The target is a DUF1858 domain-containing protein from Atopobiaceae.

Target sequence: MGVSVDSKIKALAKNEAAADIICKYSPGFKTDPQMKMVYGLTLRKLASFPQAKELADHLDEIDAELKALGD

Starting nanobody, numbered sequentially along the chain: QVQLQESGGGLVQPGGSLRLSCAASGRIFSTELHSWFRQAPGKEREFVAVADFLYGKKFYADSVQGRFTVSRDDAKNTVYLQMNSLKPEDTAVYYCAILEFYNNLPRVLYWGQGTQVTVSA

Structure prediction before any mutation:
Amino acid sequence: MGVSVDSKIKALAKNEAAADIICKYSPGFKTDPQMKMVYGLTLRKLASFPQAKELADHLDEIDAELKALGD
Amino acid sequence: QVQLQESGGGLVQPGGSLRLSCAASGRIFSTELHSWFRQAPGKEREFVAVADFLYGKKFYADSVQGRFTVSRDDAKNTVYLQMNSLKPEDTAVYYCAILEFYNNLPRVLYWGQGTQVTVSA
């Protein structure tokens, strides 16, 4: 059971290693209490907004790192 | 400062429809997103829908996908949530909200005051 950019944000936020990976590109991912407001979205969907360009630009790298956690 | 006012809530039978309105006072920037949340009694507030009307991106919670639609009337500075095929599980106070992005992550900038939707036989 691994995680990826297609996992719900809730699952990523509750996985410490996954959250650490995401924090490298989006500071505040682990600490902003408002992240629960978007728990029902996936990281890929969030990254599809133009306002999340830094996240989108690194989405493939993030996905590889997340999937590697399951190895 | 932006103020958001929801309207259109009420009592409806299962299978019915309602359209909620969210009127905004003040300027909402193109980098900010329109969204809807809801809170059932005894539960945490949860995401319902988010829309970027400039780029046409809209996402819905799994539980409402295919039944709820977000739209906008630019002339009235008003966003709508069309709710079809309503179920008792949709009973909640519905809030419109404006999201901003900070460090590539969305956060709620403004909350509306809420409108009650009750789905009951």

None of these binders has been made or tested; all structures and binding effects are computed predictions.

How do E32R and N104V together alter the way the nanobody recognises the target?

Result: Predicted recognition improves, and this candidate becomes the baseline. In CDR3, Asn104 lay against target Ala52, Glu54 and Leu55 and hydrogen-bonded to the Glu54 backbone. Valine gives up that bond and the Ala52 contact but reaches target Tyr25, whose ring plausibly suits a nonpolar neighbour. CDR1 position 32 only grazes target Gln51, before and after. The pair alone cannot show which mutation helps.

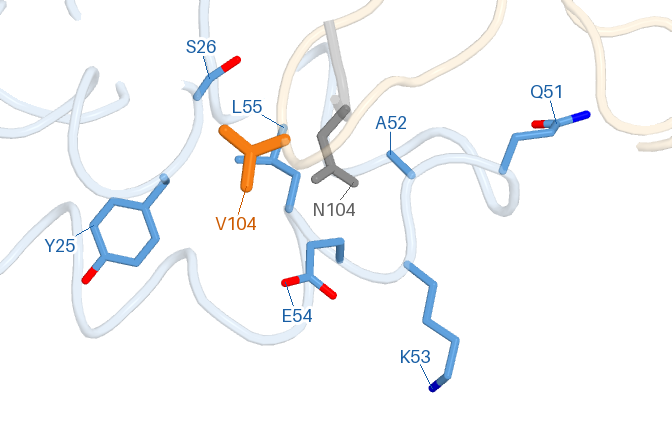
N104V near target Tyr25, Glu54 and Leu55, with the old side chain gray, the new one orange and target residues blue. Here and below, any dashes link polar atoms that lie close in one sampled model; the text counts only contacts that most of the models share.

Do K58T and V104N confer improved recognition?

Result: No, predicted recognition worsens sharply. CDR2 position 58 has no lasting target contact as either lysine or threonine. Asn104 hydrogen-bonds to the backbone of target Tyr25 and Glu54 but loses valine's packing against Tyr25. Either mutation could contribute to the drop.

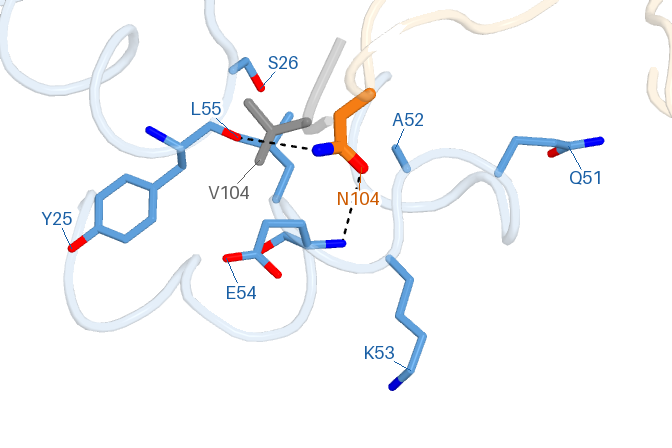
V104N beside target Tyr25, Ala52, Glu54 and Leu55.

How does P106M compare with the baseline in affinity?

Result: It is predicted to fall short. Proline and methionine at this CDR3 position both touch target Val38 and Leu46, so the local contacts don't explain the loss. Proline's rigid ring may hold the loop in a useful shape.

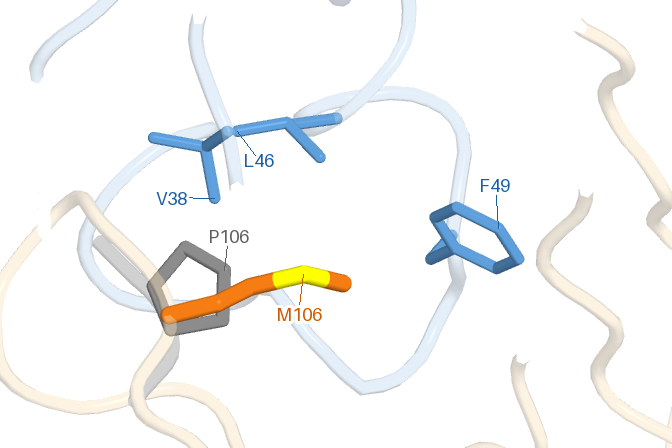
P106M with target Val38, Leu46 and Phe49.

What does V104N alone do to recognition?

Result: Modelled recognition worsens. Asparagine regains the hydrogen bond to the target Glu54 backbone but loses contact with Tyr25 and Leu55. Since binder Arg32 is still present, this isolates a benefit from valine, probably through nonpolar packing.

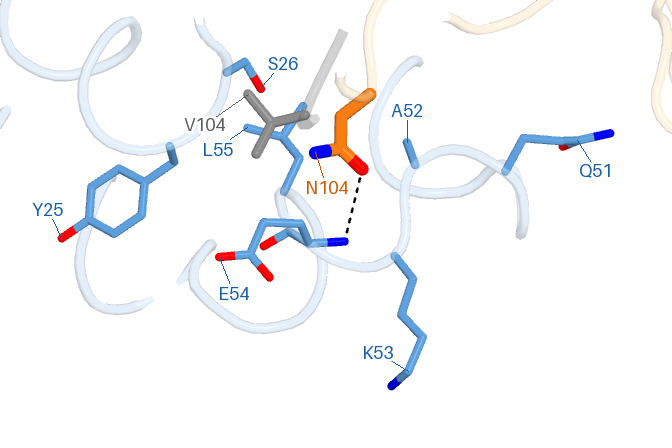
V104N among target Tyr25, Ala52, Glu54 and Leu55.

Does Y55F improve recognition?

Result: No, predicted recognition is about the same, and the baseline keeps tyrosine. Either ring at this CDR2 position rests against target Pro50, suggesting that the hydroxyl adds little.

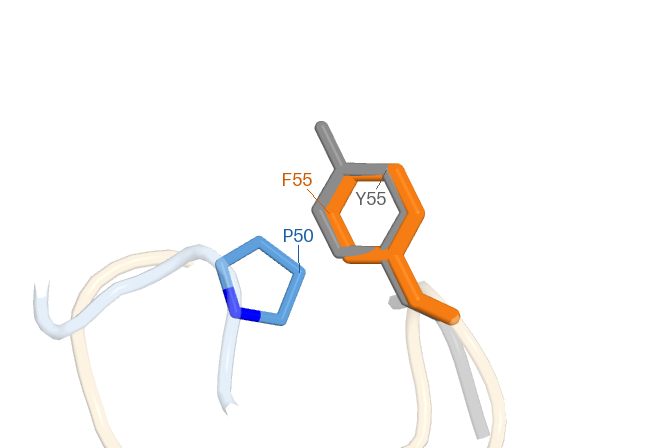
Y55F next to target Pro50.

How does the affinity of V104Q measure up to the baseline?

Result: It is expected to fall far short. Glutamine hydrogen-bonds to the backbone of target Lys53 and Glu54 and touches Ala52, but leaves Tyr25 and Leu55. As with asparagine, polar bonds seem a poor exchange for valine's packing.

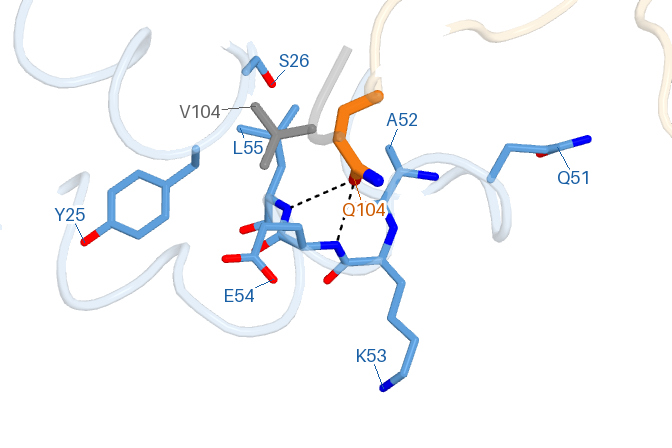
V104Q with target Tyr25, Lys53, Glu54 and Leu55.

How do Y55Q and R107N change recognition?

Result: Predicted recognition becomes much worse. Binder Gln55 still touches target Pro50, though without an aromatic face to lay against it. In these models, CDR3 position 107 only brushes target Gln34 as arginine or asparagine. Losing the ring, the positive charge or both could be responsible.

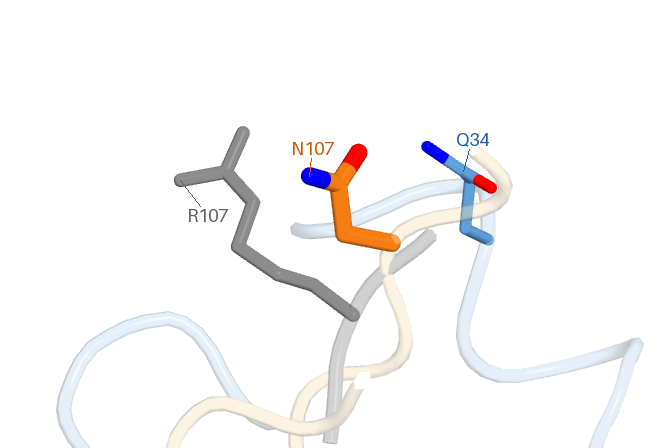
R107N near target Gln34.

Do V50Y and Y55F give better recognition?

Result: No, modelled recognition drops steeply. In CDR2, Val50 touched target Phe49; tyrosine keeps that contact, reaches Pro50 and hydrogen-bonds to Gln51. Binder Phe55 stays on target Pro50. Because Y55F alone was neutral, suspicion falls on V50Y, whose ring may be too bulky here despite its added contacts.

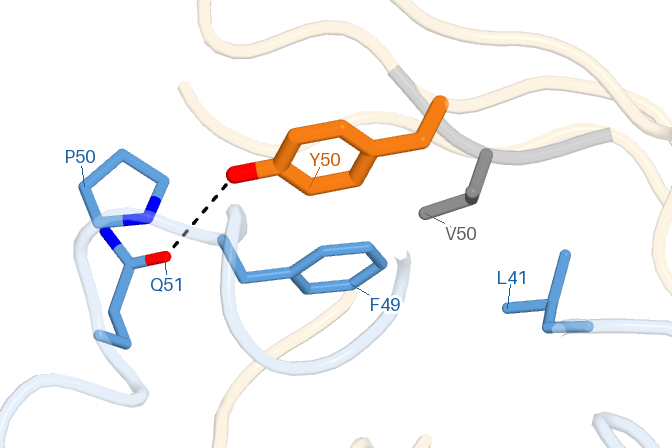
V50Y with target Phe49, Pro50 and Gln51.

Where does F59L stand against the baseline in affinity?

Result: It is predicted to outperform the baseline and takes its place. Leucine at this CDR2 position meets target Lys45 and Phe49, just as phenylalanine did, while the backbone of binder Val104 gains a hydrogen bond to target Ser26. The smaller side chain may fit more comfortably, though the contacts don't establish why.

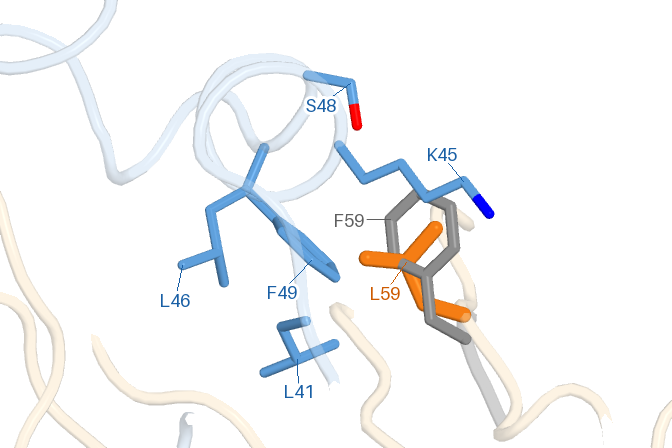
F59L beside target Lys45 and Phe49.

How does V104P affect recognition?

Result: Predicted recognition worsens. Proline preserves the contacts with target Tyr25, Glu54 and Leu55 and touches Ser26, but loses valine's backbone hydrogen bond to that serine. Nonpolar character is apparently not enough: proline has no backbone NH and may constrain the loop unfavorably here.

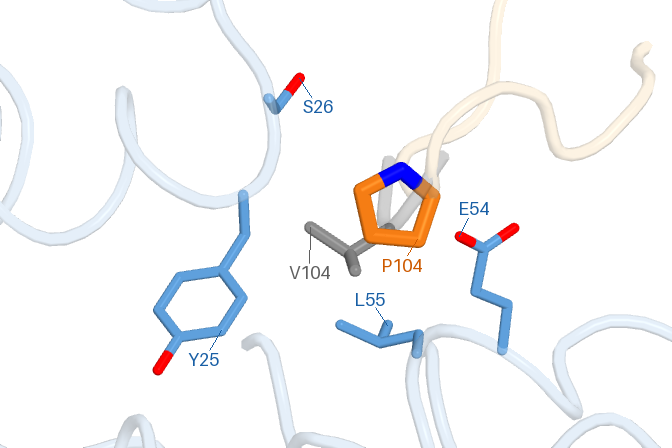
V104P with target Tyr25, Ser26, Glu54 and Leu55.

Does N103D confer improved recognition?

Result: Yes, predicted recognition improves, making this the new baseline. Asn103 in CDR3 simply rested against target Ser26. Aspartate adds a hydrogen bond to it, while the bond from the binder Val104 backbone disappears. A carboxylate is a good acceptor for a serine hydroxyl, which may make the exchange worthwhile.

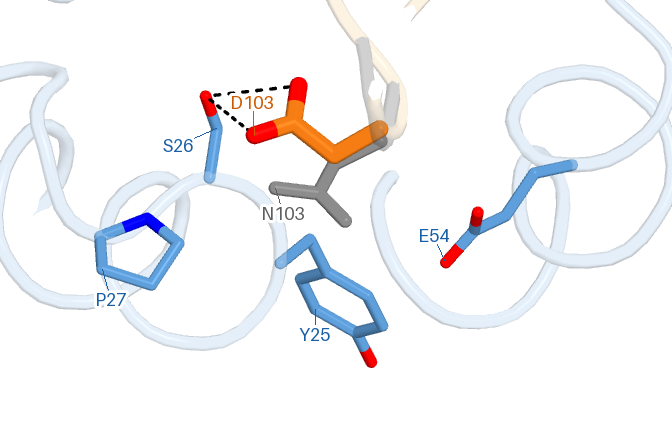
N103D near target Tyr25, Ser26 and Pro27.

How does P106W compare with the baseline in affinity?

Result: Its predicted affinity is far lower. Tryptophan retains proline's contacts with target Val38 and Leu46 and extends to Leu41, but binder Asp103 loses its hydrogen bond to target Ser26. Taken with methionine, this suggests that the site prefers a compact, rigid residue to a larger hydrophobic one.

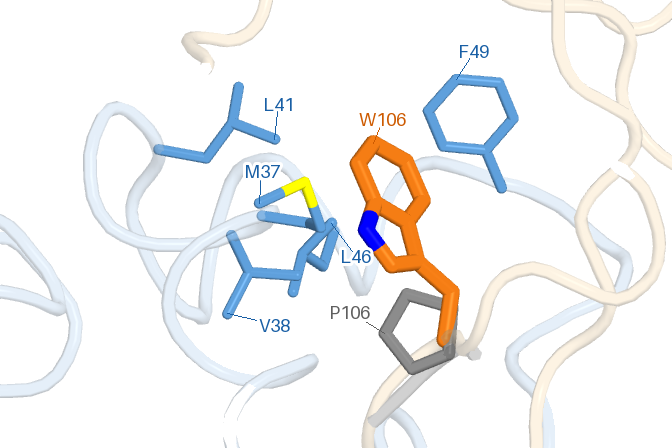
P106W among target Val38, Leu41 and Leu46.

How do L33W and L59V alter recognition?

Result: Modelled recognition worsens greatly. The nanobody shifts on the target. In CDR1, Leu33 touched target Phe49 and Gln51, whereas tryptophan touches Pro50 and Gln51. Binder Val59 keeps target Lys45 and Phe49 and adds Ser48, and framework Glu44 loses its salt bridge to target Lys36. Tryptophan's bulk could drive the shift, but the mutations were not tried separately.

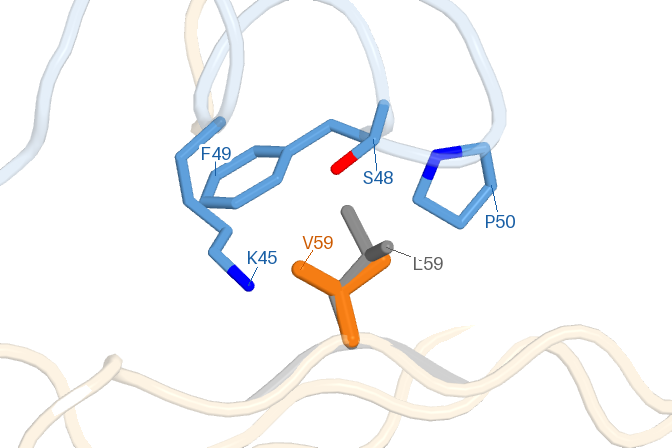
L59V with target Lys45, Ser48 and Phe49, the old binder superimposed on the new pose.

Does R107D lead to better recognition?

Result: No, predicted recognition worsens. In the current baseline, binder Arg107 forms a salt bridge with target Asp32, hydrogen-bonds to Ser26 and lies against Met35. Aspartate loses all three and puts a negative charge near target Asp32, where repulsion is likely.

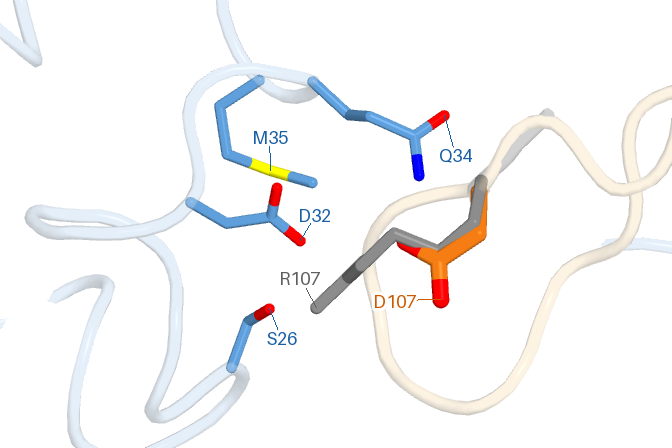
R107D near target Ser26, Asp32 and Met35.

How does R107W fare against the baseline in affinity?

Result: It is expected to bind less well. Tryptophan lies against target Asp32, Gln34 and Met35 but replaces neither arginine's salt bridge nor its hydrogen bond. Binder Asp103 also loses its bond to target Ser26. Packing alone seems unable to stand in for arginine's polar interactions.

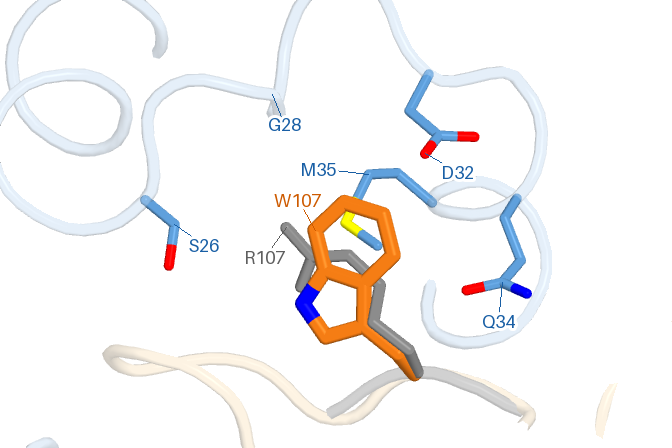
R107W with target Ser26, Asp32, Gln34 and Met35.

What do D103N and V104N together do to recognition?

Result: Predicted recognition falls sharply. Binder Asn103 now bonds to target Ser26 through its backbone and touches Pro27. Binder Asn104 bonds to the backbone of target Tyr25 and Glu54 but no longer packs against Tyr25. Both mutations undo earlier gains, so both probably contribute.

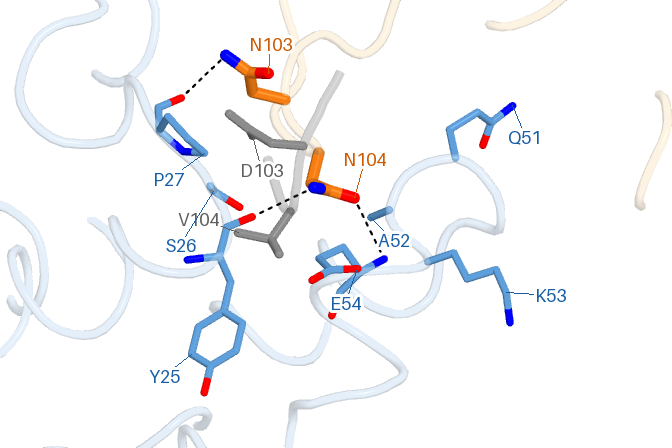
V104N and D103N near target Tyr25, Ser26, Pro27 and Glu54.

The best design carries E32R, F59L, N103D and N104V. It is predicted to bind far better than the starting nanobody, with a confidently modelled interface.

Final sequence: QVQLQESGGGLVQPGGSLRLSCAASGRIFSTRLHSWFRQAPGKEREFVAVADFLYGKKLYADSVQGRFTVSRDDAKNTVYLQMNSLKPEDTAVYYCAILEFYDVLPRVLYWGQGTQVTVSA

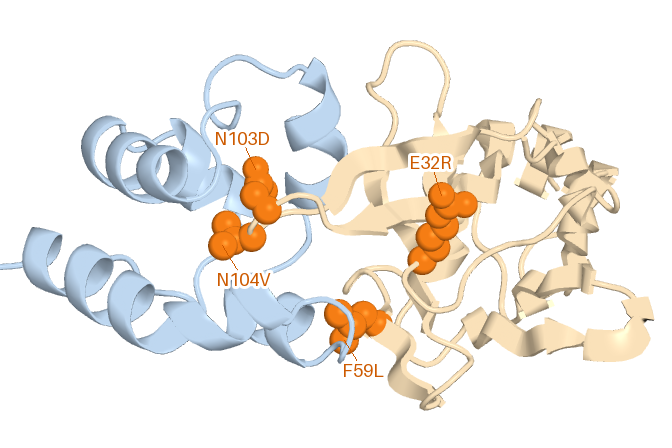
The final complex, with the target pale blue, the binder pale orange and side chains that differ from the start shown as orange spheres.

What does this target want from a binder? In CDR3, the predictions favor a hydrogen-bond acceptor, Asp103, at target Ser26, and a small branched hydrophobe, Val104, against target Tyr25 and Leu55. They also favor compact, rigid Pro106 on target Val38 and Leu46, and positively charged Arg107 opposite target Asp32.

Around target Phe49, the preferred designs use modest aliphatic side chains at binder Leu33, Val50 and Leu59. Either tyrosine or phenylalanine at binder position 55 covers target Pro50. Binder Phe101 and Leu105 add further packing, and framework Phe37, Arg45 and Trp111 gather around target Met37, though none of these was varied.

The predictions argue against amides or proline at binder position 104, larger residues at 106 and giving up the positive charge at 107. Big aromatics at 33 and 50 also look risky, although they were tried only in pairs of mutations. Extra contacts often came with weaker predicted binding, so a side chain's fit appears to matter more than how much of the target it reaches.